# Editing a nanobody against a CopG family protein

A lysine on one of the target's helices faces a run of aspartates on the starting nanobody, offering both a charged tip to pair with and a hydrocarbon stem to lean on. The target is a CopG family ribbon-helix-helix protein from Actinomycetota.

Target sequence: MAGSKQFSVRVATPVFAALERRAREAGESRTALVERYIDEGLRLDAHPRIWFREAGAARRPAILGTRLDVWQVIETIRQNNNSVVEAAEYLEVPLGHVEACVGYYVEYKDEIDEWTAREQEAAEQAETAWRRSHELFA

Starting nanobody: QVQLQESGGGLVQPGGSLRLSCAASGDVSSIKVMGWYRQSPGKQRELVATIDDDGLIIHVYSVKGRFTISRENAKNAWYLQMNSLKPEDTGVYYCHAVDTLRRHSWGQGTQVTVSS

Here is the predicted structure of the unmutated complex.
Amino acid sequence: MAGSKQFSVRVATPVFAALERRAREAGESRTALVERYIDEGLRLDAHPRIWFREAGAARRPAILGTRLDVWQVIETIRQNNNSVVEAAEYLEVPLGHVEACVGYYVEYKDEIDEWTAREQEAAEQAETAWRRSHELFA
Amino acid sequence: QVQLQESGGGLVQPGGSLRLSCAASGDVSSIKVMGWYRQSPGKQRELVATIDDDGLIIHVYSVKGRFTISRENAKNAWYLQMNSLKPEDTGVYYCHAVDTLRRHSWGQGTQVTVSS
Repeated sequence: MAGSKQFSVRVATPVFAALERRAREAGESRTALVERYIDEGLRLDAHPRIWFREAGAARRPAILGTRLDVWQVIETIRQNNNSVVEAAEYLEVPLGHVEACVGYYVEYKDEIDEWTAREQEAAEQAETAWRRSHELFA
Repeated sequence: QVQLQESGGGLVQPGGSLRLSCAASGDVSSIKVMGWYRQSPGKQRELVATIDDDGLIIHVYSVKGRFTISRENAKNAWYLQMNSLKPEDTGVYYCHAVDTLRRHSWGQGTQVTVSS
């Protein structure tokens, strides 16, 4: 069933105060922050080699302890004969980390594909702008 | 919710071939990713290959050259063609699916034994 469900929880006063401070610092409503914490917490429990990093205004899943995003790892697999082993060699990361990205991708395919599409569009626009800049100065 | 049933396992000599089949029933239209995992004796279950609803295939380890995943949408089935089998391929092979609600479905497993 698509949509949402409402429930109530009681939290200790210091926890609530910390939540309010963090929401203010992040520029998010308290509700949005709680939803994100629950969602990300559940994802981290299932995918312990993944973390969510902030890059500008966006949060994106990455290999824990690195700035290597899951979408980049999946794209590297595609560019390396659809092979996890070859991608791990190319990226110079442990095989288990690439496997963890696949495990995350299998569950969150649409989100990762959206990241890939967005990043590919951005790269194409940057290349076009670069070519136009060089044509103007040539 | 989907139900998965494997078939095609068995005993084979090194160098031989097997084709594993996974038949899906139930809410099959909800499947986003299909795959095969294996569990070798004394080891954890590991991904062998996946194929998604867009046709993207991912192979783990060097099995790409010997193992091929494919699907047959008309039959709600996917397959693992295993060629040039080696003793280290021995294990229980599980078909797997992930649906639009991120629910995981597993078959019961089929034994593959590669022995001379």

That lysine is K109. Numbering runs sequentially along each chain rather than following an antibody scheme. Every structure and binding change here is a computed prediction, not an observation. Each step edits the incumbent, the best binder so far.

## Step 1: D52→W and I58→S

In the binder's CDR2 loop, D52 rests against target K109, and I58 against target I77 and V102. The variant is predicted to bind far less tightly than the incumbent. No reliable pose emerges, so contacts cannot say whether the added bulk or the lost hydrophobic side chain matters more.

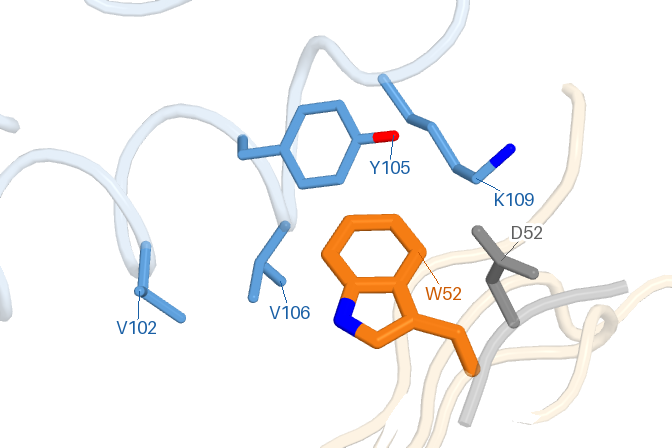
D52→W beside target V102, Y105, V106 and K109, with the old side chain gray, the new one orange and target residues blue. Throughout, dashed lines are the polar contacts of just the one model drawn; some don't hold up in repeat predictions, and the text doesn't count them.

## Step 2: V33→A

V33, in CDR1, touches target V106 and K109. Carrying alanine, the binder is expected to be weaker than the incumbent. A33 reaches V106 but not K109. Reduced packing may be the cost, though contacts also change elsewhere.

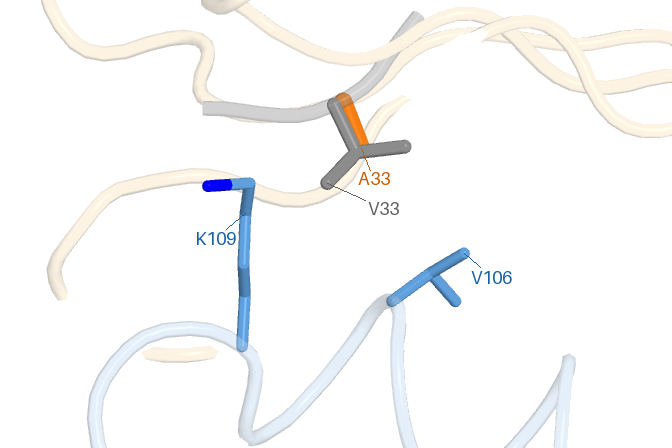
V33→A with target V106 and K109.

## Step 3: H104→M

H104, in CDR3, only grazes target E107. With methionine, computed binding comes out stronger, and the variant becomes the incumbent. M104 settles against E107, suggesting that fuller contact with this glutamate helps.

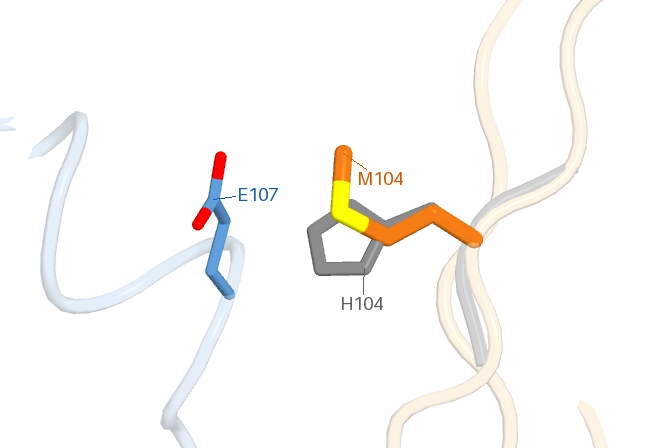
H104→M near target E107, with the old binder overlaid on the new pose.

## Step 4: D54→P

CDR2's D54 forms a salt bridge with target K109 but lies near the target's similarly charged D113. The proline variant is predicted to bind about as strongly, so the incumbent stays. P54 merely brushes K109, and binder K32 and D53 lose their salt bridges too. Relief from repulsion may offset those losses.

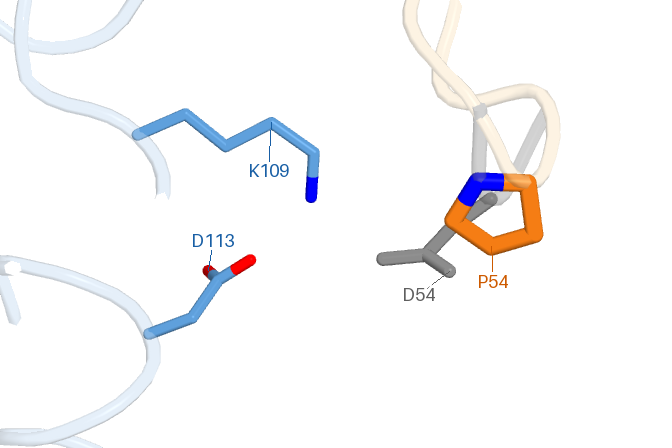
D54→P with target K109 and D113.

## Step 5: L56→I and H59→F

In CDR2, L56 lies against target R78 and N82, while H59 skims target V84. The variant's modelled affinity is far lower than the incumbent's. It has no dependable pose, which leaves the cause open.

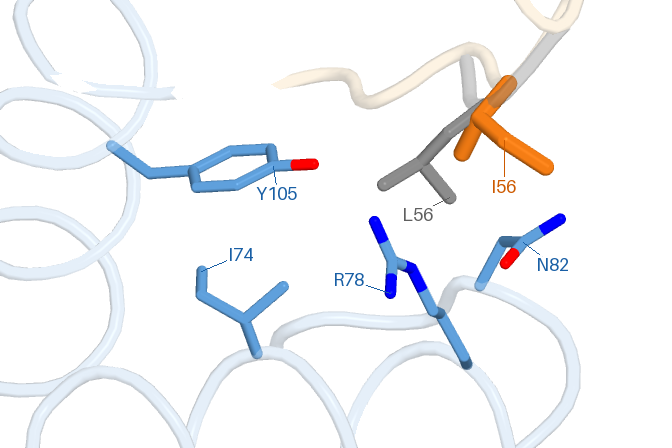
L56→I among target I74, R78, N82 and Y105.

## Step 6: K32→R and L56→E

CDR1's K32 pairs with target D110, close to the positive K109, and L56 contacts target R78 and N82. Set against the incumbent, the variant ranks far lower for predicted binding.

R32 keeps the D110 salt bridge and E56 makes one with R78, but binder D52 loses a hydrogen bond to target Y105, and D54 its bridge to K109. Perhaps the new pairing cannot repay the cost of stripping water from glutamate, although neither edit is tested alone.

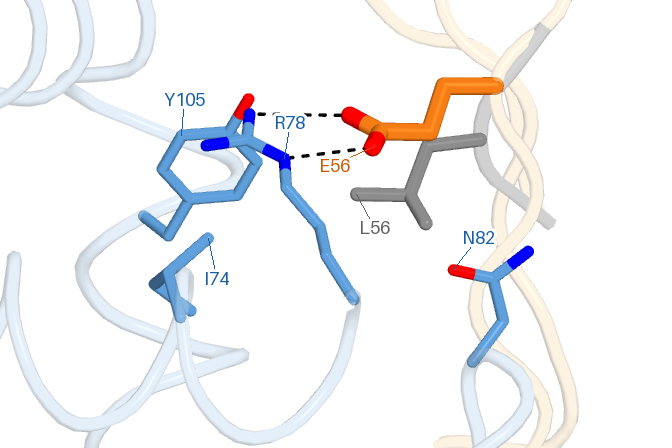
L56→E among target I74, R78, N82 and Y105.

## Step 7: I58→V

Binder I58 sits on the target's hydrophobic I77 and V102. With valine, the modelled complex holds about as tightly, and the incumbent stays. V58 keeps only V102, so the reach to I77 appears dispensable.

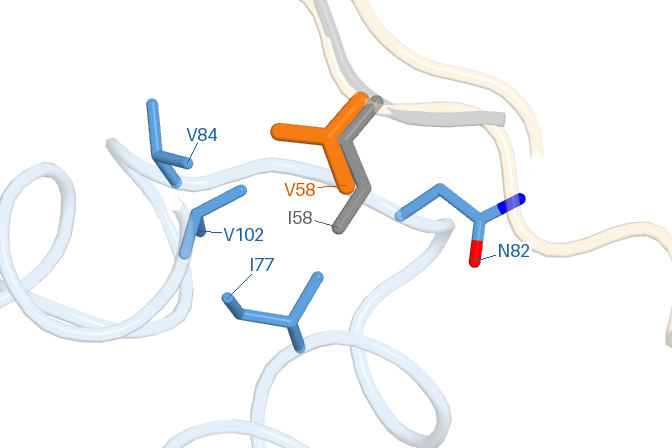
I58→V with target I77, N82, V84 and V102.

## Step 8: L56→P and R102→Q

L56 touches target R78 and N82. CDR3's R102 leans on target Y108 and pairs with E111, near the positive R43. Carrying both edits, the binder is expected to be far weaker than the incumbent. No trustworthy pose results. Proline could distort CDR2, and glutamine cannot form a salt bridge, but either explanation is a guess.

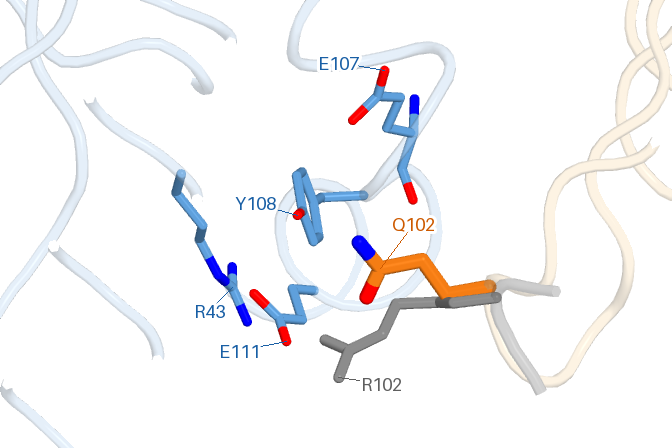
R102→Q near target R43, E107, Y108 and E111, with the variant overlaid on the earlier pose.

## Step 9: K32→R and V33→G

In CDR1, K32 bridges to target D110, and V33 meets target V106 and K109. With these edits, computed binding comes out far weaker than the incumbent's. The pose is uncertain. Losing valine's packing would echo step 2, but arginine may contribute too.

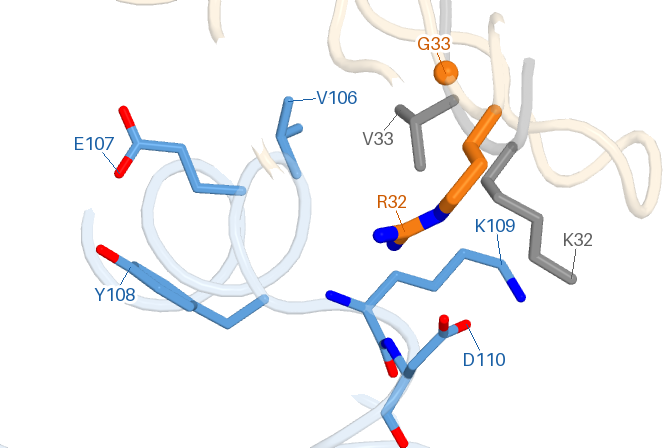
K32→R and V33→G with target V106, E107, Y108, K109 and D110.

## Step 10: D52→F and L56→F

In the incumbent, D52 hydrogen-bonds to target Y105 and both touches and pairs with K109. L56 rests on target R78 and N82. The double phenylalanine variant is predicted to bind more strongly and becomes the incumbent.

F52 covers target Y105, V106 and K109, while F56 spans I74, R78, N82 and Y105. Binder I57 also gains a backbone hydrogen bond to N82. Broad ring packing around the tyrosine plausibly outweighs the lost polar contacts, with credit going to the pair.

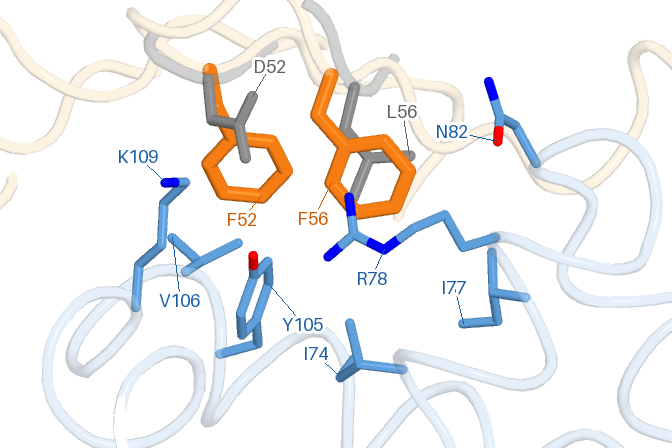
D52→F and L56→F with target I74, I77, R78, N82, Y105, V106 and K109.

## Step 11: F52→I and I58→W

F52 contacts target Y105, V106 and K109, and I58 contacts target I77, V102 and Y105. Predicted affinity is far lower than the incumbent's. The pose shifts: I52 misses V106, and W58 lies against target V84, E99 and V102. Tryptophan may be too large for the original seat, and losing the ring at 52 may add to the cost.

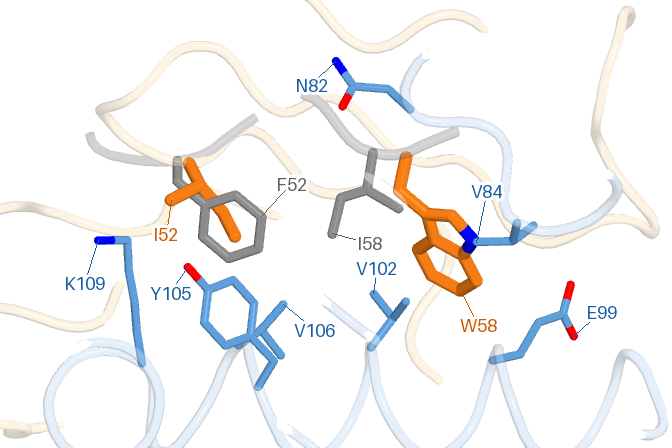
F52→I and I58→W with target N82, V84, E99, V102, Y105, V106 and K109.

## Step 12: I57→K and H59→S

Both CDR2 residues make backbone hydrogen bonds, I57 to target N82 and H59 to target N82 and V84. Compared with the incumbent, the variant ranks about equally for computed binding and is not kept. K57 and S59 preserve those bonds, probably because main-chain pairing depends little on these side chains.

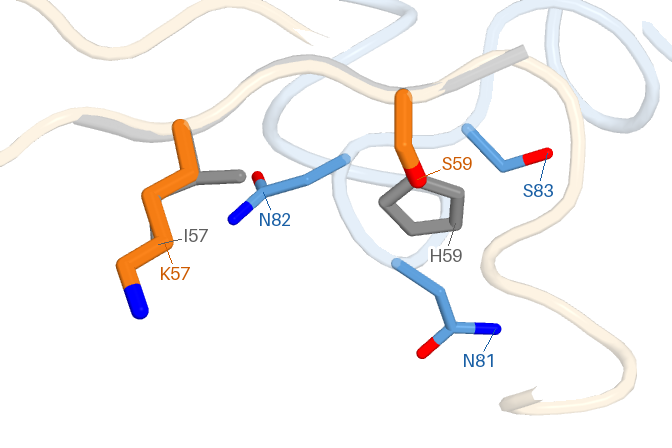
I57→K and H59→S beside target N81, N82 and S83.

## Step 13: F52→L and F56→L

The binder's two rings share target Y105, with F52 also on V106 and K109, and F56 on I74, R78 and N82. The leucine variant's complex is modelled as far less tight than the incumbent's. L52 loses V106, L56 loses I74 and Y105, and the binder shifts. Hydrophobicity alone seems insufficient without the rings' reach.

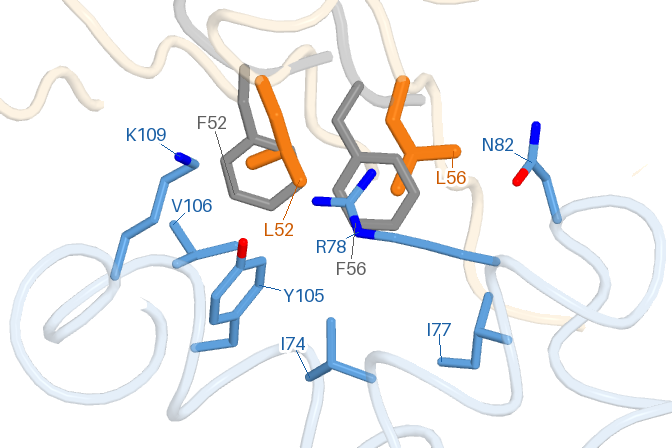
F52→L and F56→L with target I74, I77, R78, N82, Y105, V106 and K109.

## Step 14: F52→Y and D54→N

F52 lies across target Y105, V106 and K109, and D54 pairs with that same lysine. Carrying these edits, the binder is predicted to be far weaker than the incumbent. No convincing pose is available to explain it. Since step 4 tolerates losing D54, the added hydroxyl is a suspect, but that step has different neighbors and a different replacement.

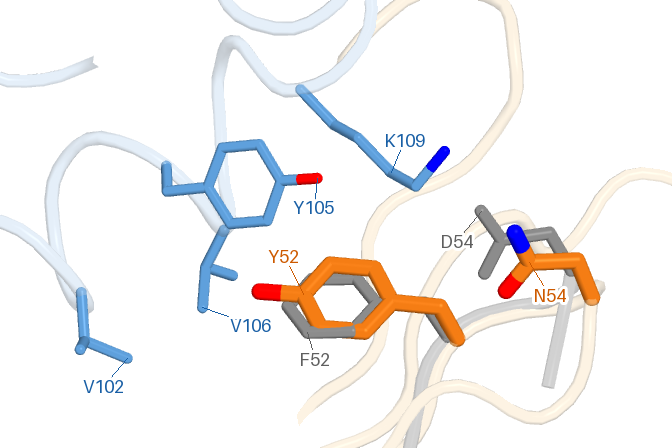
F52→Y and D54→N with target V102, Y105, V106 and K109.

## Step 15: M34→Q and M104→H

CDR1's M34 has no lasting contact with the target, while M104 rests on target E107. With both edits, computed binding comes out stronger, giving a new incumbent.

Q34 also makes no consistent contact. The restored H104 now presses against E107 and hydrogen-bonds to it. Histidine trails methionine in step 3, so Q34 or the phenylalanines added since may help position it, though the contacts do not show how.

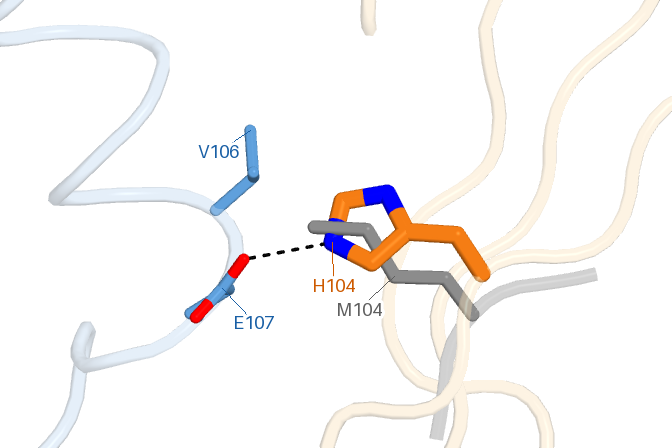
M104→H with target V106 and E107.

## The resulting design

The best design overall comes from step 15 and ranks far above the start in predicted binding. It carries M34→Q, D52→F and L56→F, with position 104 back to histidine.

Final nanobody: QVQLQESGGGLVQPGGSLRLSCAASGDVSSIKVQGWYRQSPGKQRELVATIFDDGFIIHVYSVKGRFTISRENAKNAWYLQMNSLKPEDTGVYYCHAVDTLRRHSWGQGTQVTVSS

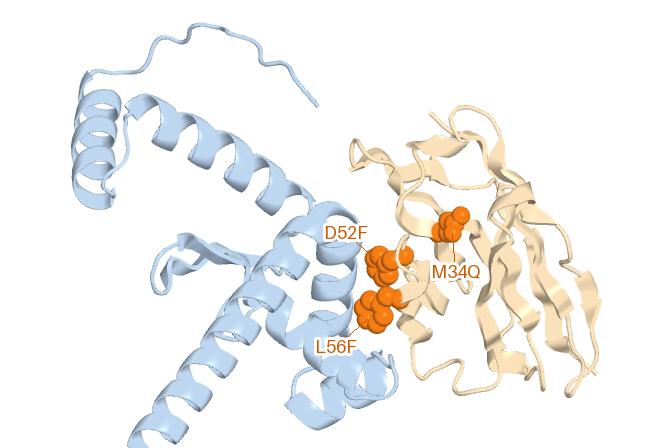
The whole final complex, with the target pale blue, the binder pale orange and side chains that differ from the start as orange spheres.

## What this target wants

The predictions favor a hydrophobic center built on CDR2. Phenylalanines at binder positions 52 and 56 together cover target Y105 and its neighbors. Isoleucine or valine at 58 suits target V102, and valine at 33 suits target V106.

Around that center, the favored design pairs binder K32 with target D110, D53 and D54 with target K109, and R102 with target E111, although not every bridge appears essential. Binder positions 57 and 59 work through their backbones and accept some variation. Position 104 seems to need close contact with target E107, from methionine or histidine depending on context.

The predictions disfavor shrinking binder V33 or trading both rings for leucine. Other warnings come from paired edits whose effects cannot be separated: serine or tryptophan at 58, isoleucine or tyrosine at 52, isoleucine, glutamate or proline at 56, and arginine at 32.